Minibinder mutations against a dihydrofolate reductase

The target is dihydrofolate reductase from Verrucomicrobiota.

Target sequence: MVKRVVMCKFVFRFSVIVNMSSVPKIAMIVAVSENNVMGHQGRIPWHLPEDLRWFKTCTQGGILLMGRKTLESIGKVLSGRETWVLTTQSAWSFSGVKTFSSLEMALAMPRSQPLWICGGAEVYRSALPHCSELFLTRVHKNVDGDTYFPPFEAFFSTKEVLQKNSEFTVYRYY

Starting binder sequence: MSNLPLPNISDEQAEKELRRYPEDVALGKEAIRLAVEDGDLKMAEQLLEIFIFMLEILGKIYEIYKERKAAQ

Here is the predicted structure of the unmutated complex.
Amino acid sequence: MVKRVVMCKFVFRFSVIVNMSSVPKIAMIVAVSENNVMGHQGRIPWHLPEDLRWFKTCTQGGILLMGRKTLESIGKVLSGRETWVLTTQSAWSFSGVKTFSSLEMALAMPRSQPLWICGGAEVYRSALPHCSELFLTRVHKNVDGDTYFPPFEAFFSTKEVLQKNSEFTVYRYY
Amino acid sequence: MSNLPLPNISDEQAEKELRRYPEDVALGKEAIRLAVEDGDLKMAEQLLEIFIFMLEILGKIYEIYKERKAAQ
Repeated sequence: MVKRVVMCKFVFRFSVIVNMSSVPKIAMIVAVSENNVMGHQGRIPWHLPEDLRWFKTCTQGGILLMGRKTLESIGKVLSGRETWVLTTQSAWSFSGVKTFSSLEMALAMPRSQPLWICGGAEVYRSALPHCSELFLTRVHKNVDGDTYFPPFEAFFSTKEVLQKNSEFTVYRYY
Repeated sequence: MSNLPLPNISDEQAEKELRRYPEDVALGKEAIRLAVEDGDLKMAEQLLEIFIFMLEILGKIYEIYKERKAAQ
């Protein structure tokens, strides 16, 4: 069926038009190890409360966009932020979230808040071309993992250190 | 939407987008129609929200373009 082609063309034209407006930005936020690991067996392989506070500080008042598995791993809707979830499972629901069947639909939805891309790996990969900023926490250890953050530096022209301590460094790419 | 941000757009780009208006409207209508025919009412509603917002942005573009031309 050509339905998907028509929808993709329309959403693309909308994205061109909306870029001519001062619409709130799309930003990405992630924590990765020195060896680019984000996860292992469905969980984050470190505990860094200061990075969790940083995440909350950055995203407060915004919209979090994440994949279904990422929401299920968190297990709840995070307070002070609207939650949007990507899933192709039409019957899937979770109390307090808005669902979209594709990244393109979510990116096209009208909003007044910043949109924060929060994972998992496939969502990060797909969303990178659309983000104006990346906030990346580099955790100062190598860990075993099965989930990796995709190559990203080609999408940004500037790198800046926002904070640094013995456990991690936070970078802003833009 | 009365709080929609003003477009940051040149006169040349505004003319280009306003000329494409009939094609963009037709494309949005067809996308919504297909979602309704498929029975995917959630998708149809989301596409309608997107379509309405697109029209609001294009309306703002027209207003800015018209006012700039009047000031020249």

Every structure and outcome described here is a computational prediction, and none has been measured.

1. The starting design is the first reference, the design a variant has to beat. M43W enlarges a methionine in binder helix 2 that rests against target Met105. The variant scores below the reference and is dropped. It cannot be placed reliably on the target, so no contacts explain the result.

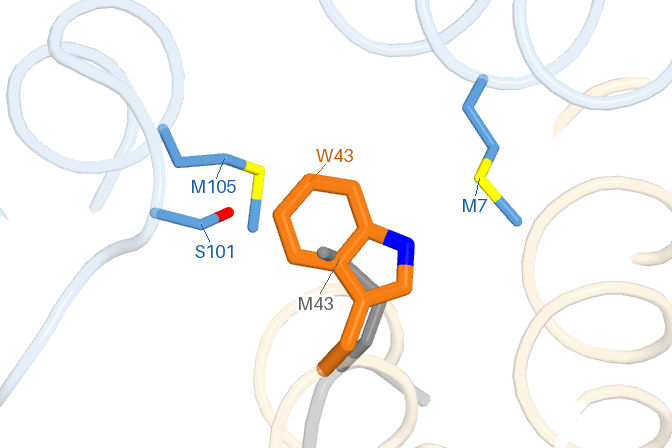
M43W near target Met7, Ser101 and Met105, with the old side chain gray, the new one orange and target residues blue. Dashes in these pictures mark polar contacts in a single prediction; the text follows the consensus of the predictions, so the two can differ.

2. F53K replaces a helix 2 phenylalanine that touches target Phe14 and Pro110. This mutation scores above the reference and is carried forward. Lys53 keeps both partners, presumably through the hydrocarbon part of its side chain, while binder Asn8 loses a backbone hydrogen bond to target Met20. These contacts do not account for the gain.

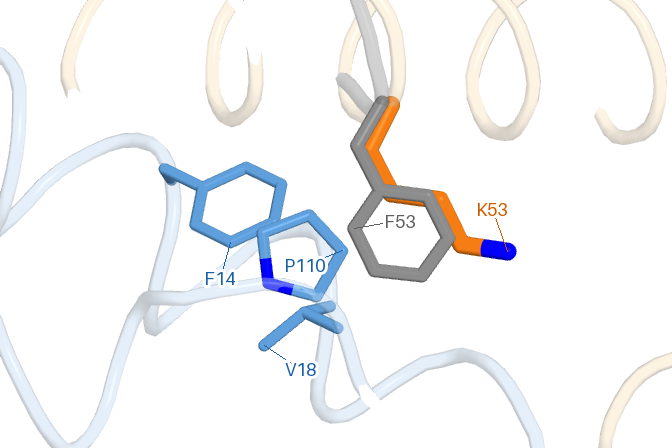
F53K beside target Phe14, Val18 and Pro110.

3. L47A and I57V trim helix 2, where Leu47 meets target Met7, Phe10 and Met105, and Ile57 meets target Ile17 and Val18. The pair scores below the reference. Of these target residues, Ala47 retains only Met7 and Val57 only Ile17. Hydrophobic contact lost with little to replace it is a plausible cause.

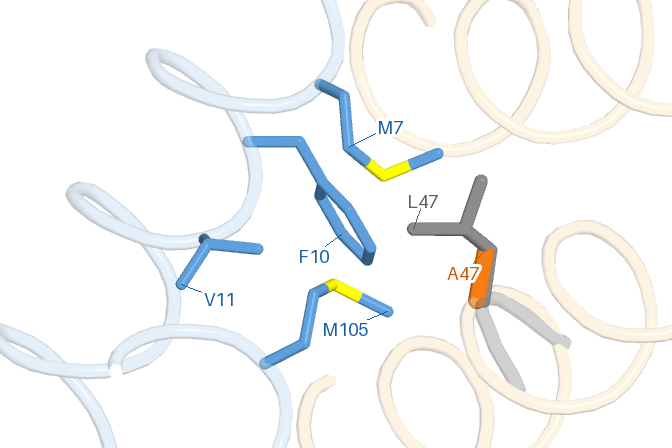
L47A among target Met7, Phe10, Val11 and Met105.

4. D38E lengthens a helix 1 acid paired with target Lys3, and M54A shortens a helix 2 residue lying against target Phe10, Phe14 and Ile17. Scoring above the reference, the variant takes its place. Glu38 keeps the salt bridge, and Ala54 still touches target Phe14 and Ile17. Binder Asp24, Leu27 and Phe51 now reach Phe14, while binder Ile50 loses it. Removing the methionine may let that ring settle between the helices, although neither mutation is tested alone.

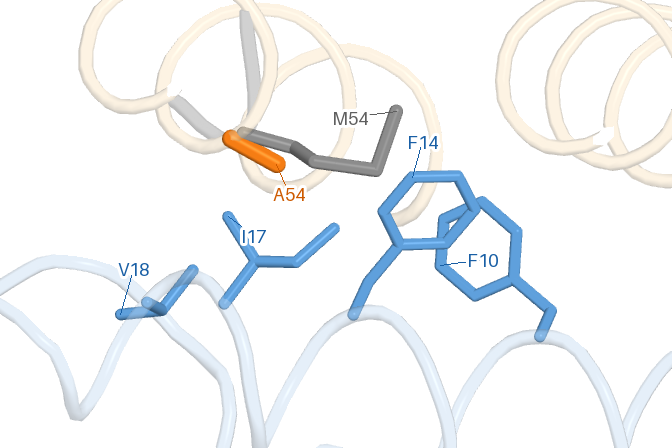
M54A facing target Phe10, Phe14, Ile17 and Val18.

5. A35S alters a helix 1 alanine that grazes target Met7, and I50V shortens a helix 2 residue in contact with target Phe10, Met105, Ala108 and Met109. The result is about level with the reference, which stays. Ser35 remains peripheral, and Val50 gives up only target Met105, apparently a tolerable loss.

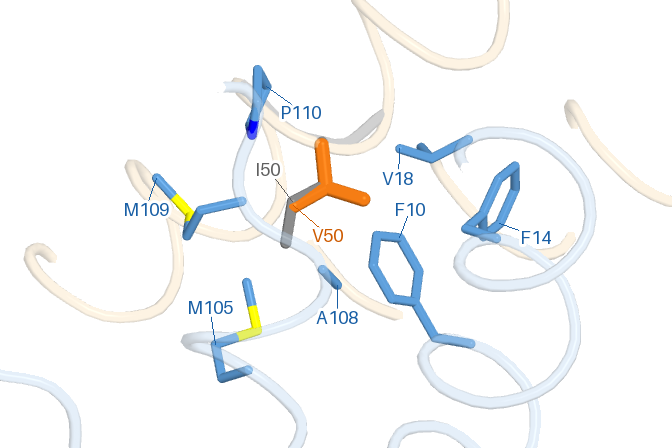
I50V with nearby target residues including Phe10, Met105, Ala108 and Met109.

6. This round combines R20N, E38D and I57V. In helix 1, Arg20 lies against the like-charged target Arg13 and Glu38 pairs with target Lys3, while Ile57 in helix 2 touches target Ile17, Val18 and Ser21. The variant scores about the same as the reference and is not kept. Asn20 largely withdraws from target Arg13, Asp38 preserves the salt bridge, and Val57 holds only target Ile17. Either acid seems to serve at position 38.

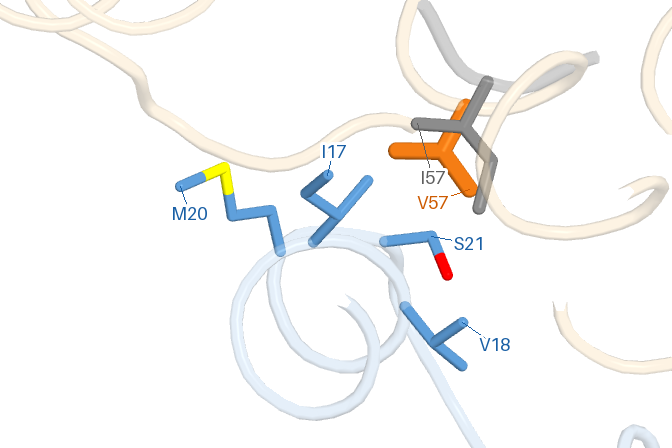
I57V near target Ile17, Val18, Met20 and Ser21.

7. M43W is tried on the present reference, in which Met43 touches target Met7. It scores below that reference. Trp43 lies against target Lys3 and Met7 without reaching Phe10 or Met105. One reading is that binder Leu47, a helical turn away, occupies the hydrophobic space the large ring would need.

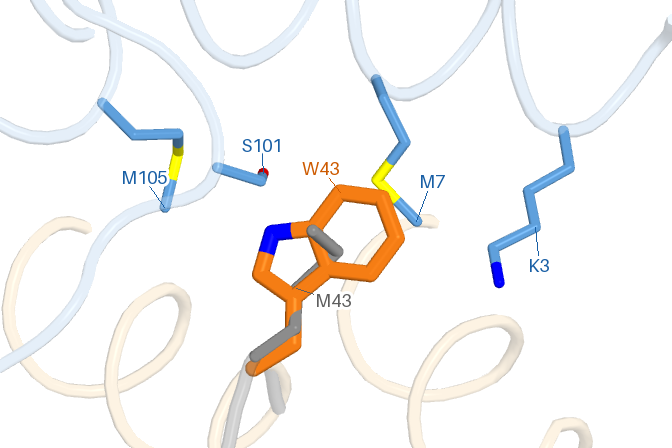
M43W with target Lys3, Met7, Ser101 and Met105.

8. L27M, A31L and F51L all surround target Phe10. In helix 1, Leu27 also touches target Lys9, Arg13 and Phe14, and Ala31 touches target Met7; in helix 2, Phe51 also meets target Phe14. The combination falls far below the reference and yields no dependable model of the complex. All the new residues are hydrophobic, which suggests that shape matters here, but the blame cannot be divided.

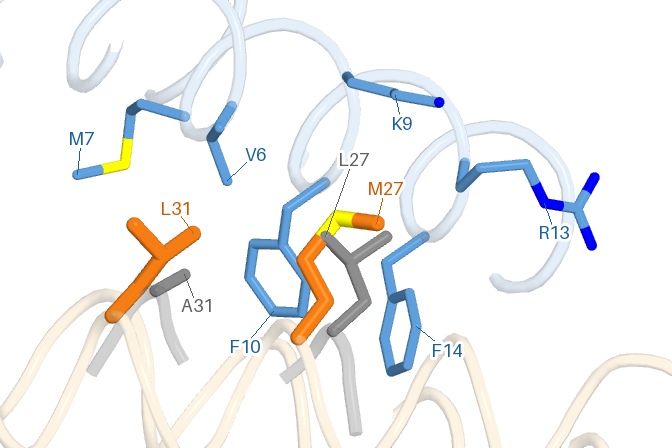
L27M and A31L opposite target Val6, Met7, Lys9, Phe10, Arg13 and Phe14.

9. P5S, R20D and E49R change a loop proline whose backbone hydrogen-bonds to target Ser22, the arginine beside target Arg13, and a helix 2 glutamate resting on target Met109. The score is essentially unchanged, and the reference stands. Asp20 forms a salt bridge with target Arg13, but binder Lys16 now brings its own positive charge close, and Ser5 loses the hydrogen bond. Arg49 still touches target Met109. Gains and losses may cancel, or each may matter little.

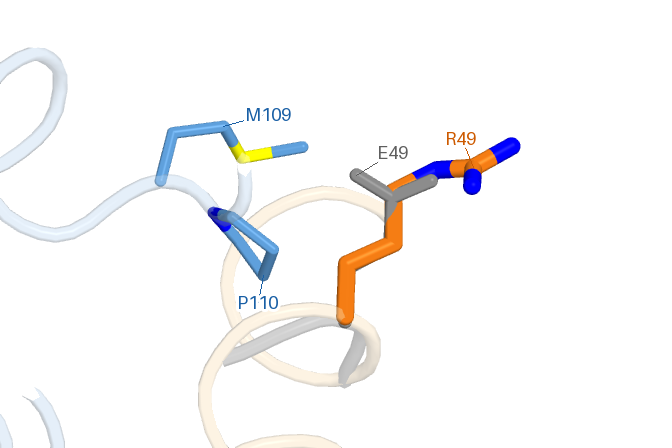
E49R next to target Met109 and Pro110.

10. P5L, D24G and I57V come together. Pro5 contacts target Ser22, Asp24 in helix 1 makes a salt bridge with target Arg13 and touches Phe14, and Ile57 meets target Ile17, Val18 and Ser21. This variant scores below the reference. Leu5 shifts to target Met20 and Val23, Val57 keeps only target Ile17, and Gly24 loses the salt bridge. Since glycine also tends to weaken helices, D24G is a likely contributor, though it is not isolated.

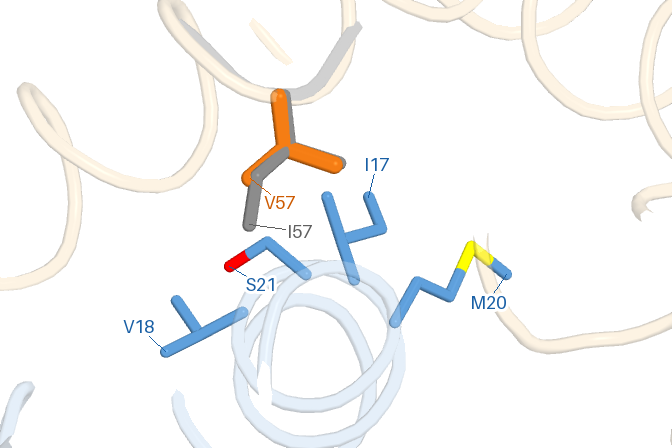
I57V alongside target Ile17, Val18, Met20 and Ser21.

11. R20N alone removes the binder arginine that lies against target Arg13. It scores on a par with the reference and is not adopted. Asn20 hardly reaches the target, so any relief of charge repulsion appears to be small or offset by the lost contact.

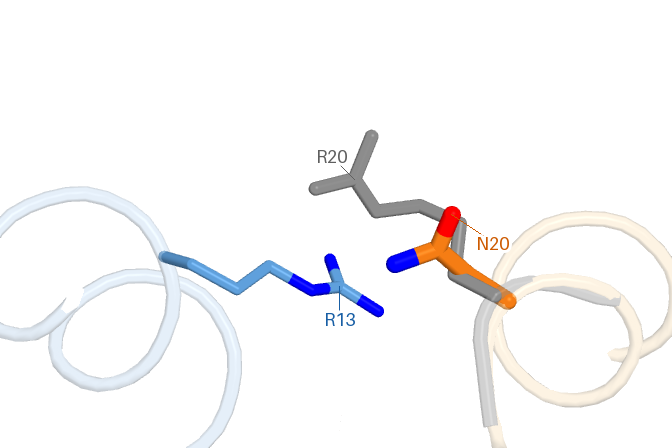
R20N opposite target Arg13.

12. M43W, L47A and I57V are combined along helix 2. Met43 touches target Met7, Leu47 touches target Met7, Phe10 and Met105, and Ile57 touches target Ile17, Val18 and Ser21. Together they score above the reference, and all are carried forward. Trp43 now covers the same target residues that Leu47 did, while Ala47 keeps target Phe10 and Val57 keeps target Ile17 and Ser21. M43W scores below its reference in rounds 1 and 7, as does L47A with I57V in round 3. The likely explanation is compensation: the alanine opens a space and the tryptophan fills it.

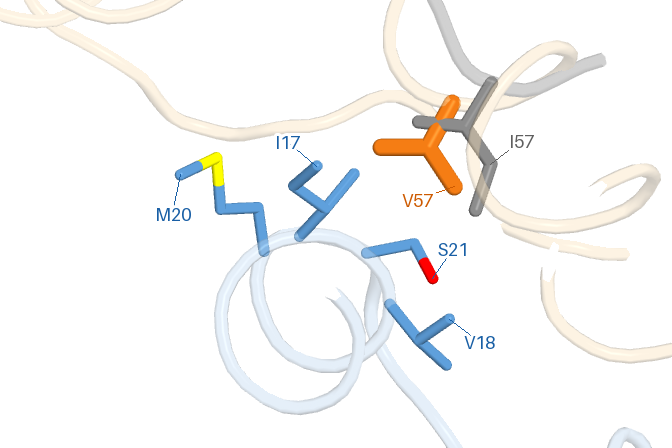
I57V facing target Ile17, Val18, Met20 and Ser21.

13. V57G removes the side chain that meets target Ile17 and Ser21. The score drops far below the reference, and the binder has no reliable placement. Glycine probably costs both the hydrophobic contact with target Ile17 and some stability in binder helix 2.

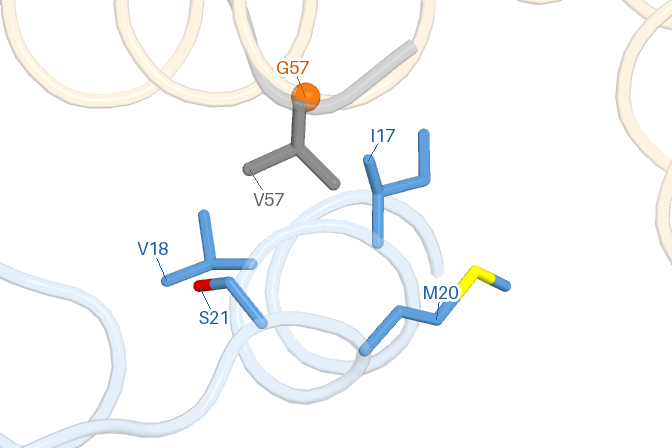
V57G, laid onto the earlier design's pose, near target Ile17, Val18, Met20 and Ser21.

14. The mutations are L27E, G28F and V57Q. Leu27 spans target Lys9, Phe10, Arg13 and Phe14, its helix 1 neighbor Gly28 just brushes the two rings, and Val57 meets target Ile17 and Ser21. The variant lands far below the reference. Glu27 makes only glancing contact, Phe28 meets target Phe10, and Gln57 hydrogen-bonds to target Ser21 and the Val18 backbone. A charge and added bulk beside the target's aromatic rings may cost more than those bonds return.

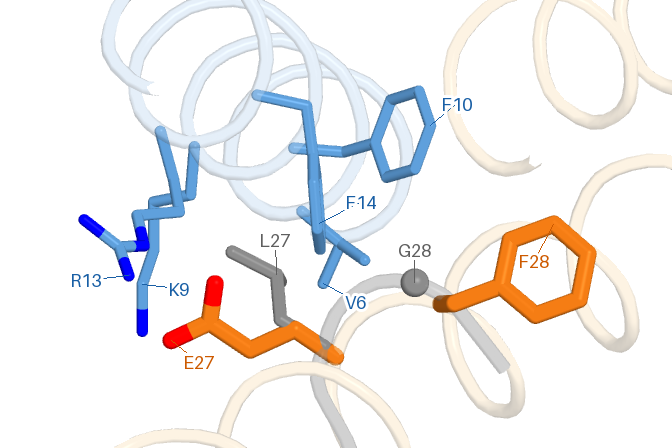
L27E and G28F near target Val6, Lys9, Phe10, Arg13 and Phe14.

15. E30L changes a helix 1 glutamate touching target Val6, while A31K and A47Y enlarge alanines touching target Phe10. This set scores far below the reference. Leu30 keeps its partner, and Lys31 lies against nonpolar target Val6, Met7 and Phe10. Tyr47 takes up target Met7, Phe10 and Met105, and binder Trp43 leaves the first two for target Thr99, Phe100 and Ser101. Displacing the tryptophan and putting a charge in nonpolar surroundings are both plausible penalties.

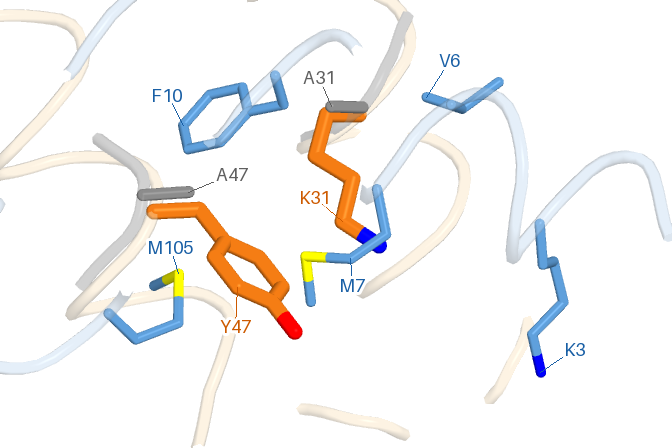
A31K and A47Y among target Lys3, Val6, Met7, Phe10 and Met105.

16. R20N accompanies A54M and V57I, which restore starting residues. Arg20 adjoins target Arg13, Ala54 touches target Phe14 and Ile17, and Val57 touches target Ile17 and Ser21. The outcome is far below the reference. Met54 keeps the same partners and Ile57 adds target Val18; binder Ile50 gains target Phe14, but binder Phe51 loses target Phe10. R20N alone is neutral in round 11, so suspicion falls on crowding by the larger helix 2 residues, in keeping with round 4.

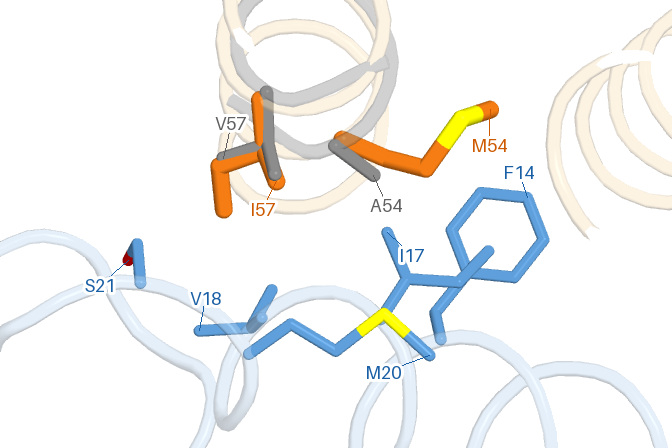
V57I and A54M against target Phe14, Ile17, Val18, Met20 and Ser21.

17. A47G, K53F and A54V alter helix 2, where Ala47 touches target Phe10, Lys53 touches target Val18 and Pro110, and Ala54 touches target Phe14 and Ile17. The variant scores above the reference and replaces it. Gly47 scarcely reaches the target, Phe53 adds target Ser21, and Val54 keeps its partners. In the binder loop, Leu4 gains target Ser21 and Ser112, and the Pro5 backbone hydrogen-bonds to target Ser22. A closer fit at this end may explain the gain, but no single mutation earns the credit, especially as lysine outscores phenylalanine at position 53 in round 2.

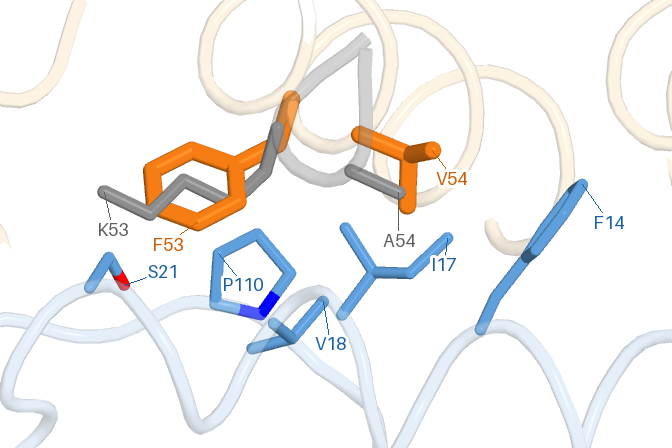
K53F and A54V beside target Phe14, Ile17, Val18, Ser21 and Pro110.

The design from round 17 is the best overall. It scores far above the starting binder, and its interface is predicted with confidence. Its net mutations are D38E, M43W, L47G, M54V and I57V.

Final binder sequence: MSNLPLPNISDEQAEKELRRYPEDVALGKEAIRLAVEEGDLKWAEQGLEIFIFVLEVLGKIYEIYKERKAAQ

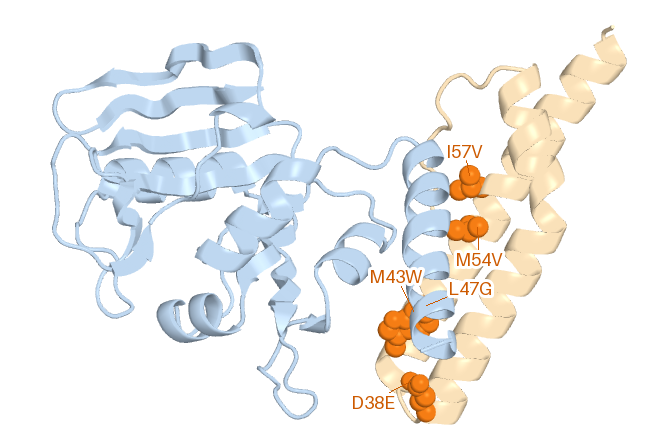
The whole final complex, with the target pale blue, the binder pale orange and the side chains that differ from the start as orange spheres.

The predictions favor a binder whose helices fit closely around the hydrophobic stripe of target Met7, Phe10, Phe14 and Ile17 and extend onto target Met105 and Met109. Binder Leu27, Ala31, Trp43, Ile50, Phe51, Val54 and Val57 carry this surface. Size matters along with hydrophobicity: tryptophan at 43 is favored only with alanine or glycine at 47, and the higher-scoring designs have alanine or valine at 54. Position 57 is best served by a branched nonpolar residue, while 53 accommodates lysine or phenylalanine.

At the rim, the favored designs keep binder Asp24 paired with target Arg13 and an acid near target Lys3, whereas the charge at binder position 20 seems to matter little. The predictions argue against glycine at 57 and against bulky residues at both 43 and 47. Less directly, since these mutations come in groups, they also disfavor glycine at 24, a charge at 27, large side chains at 28 or 31, and a return to methionine at 54.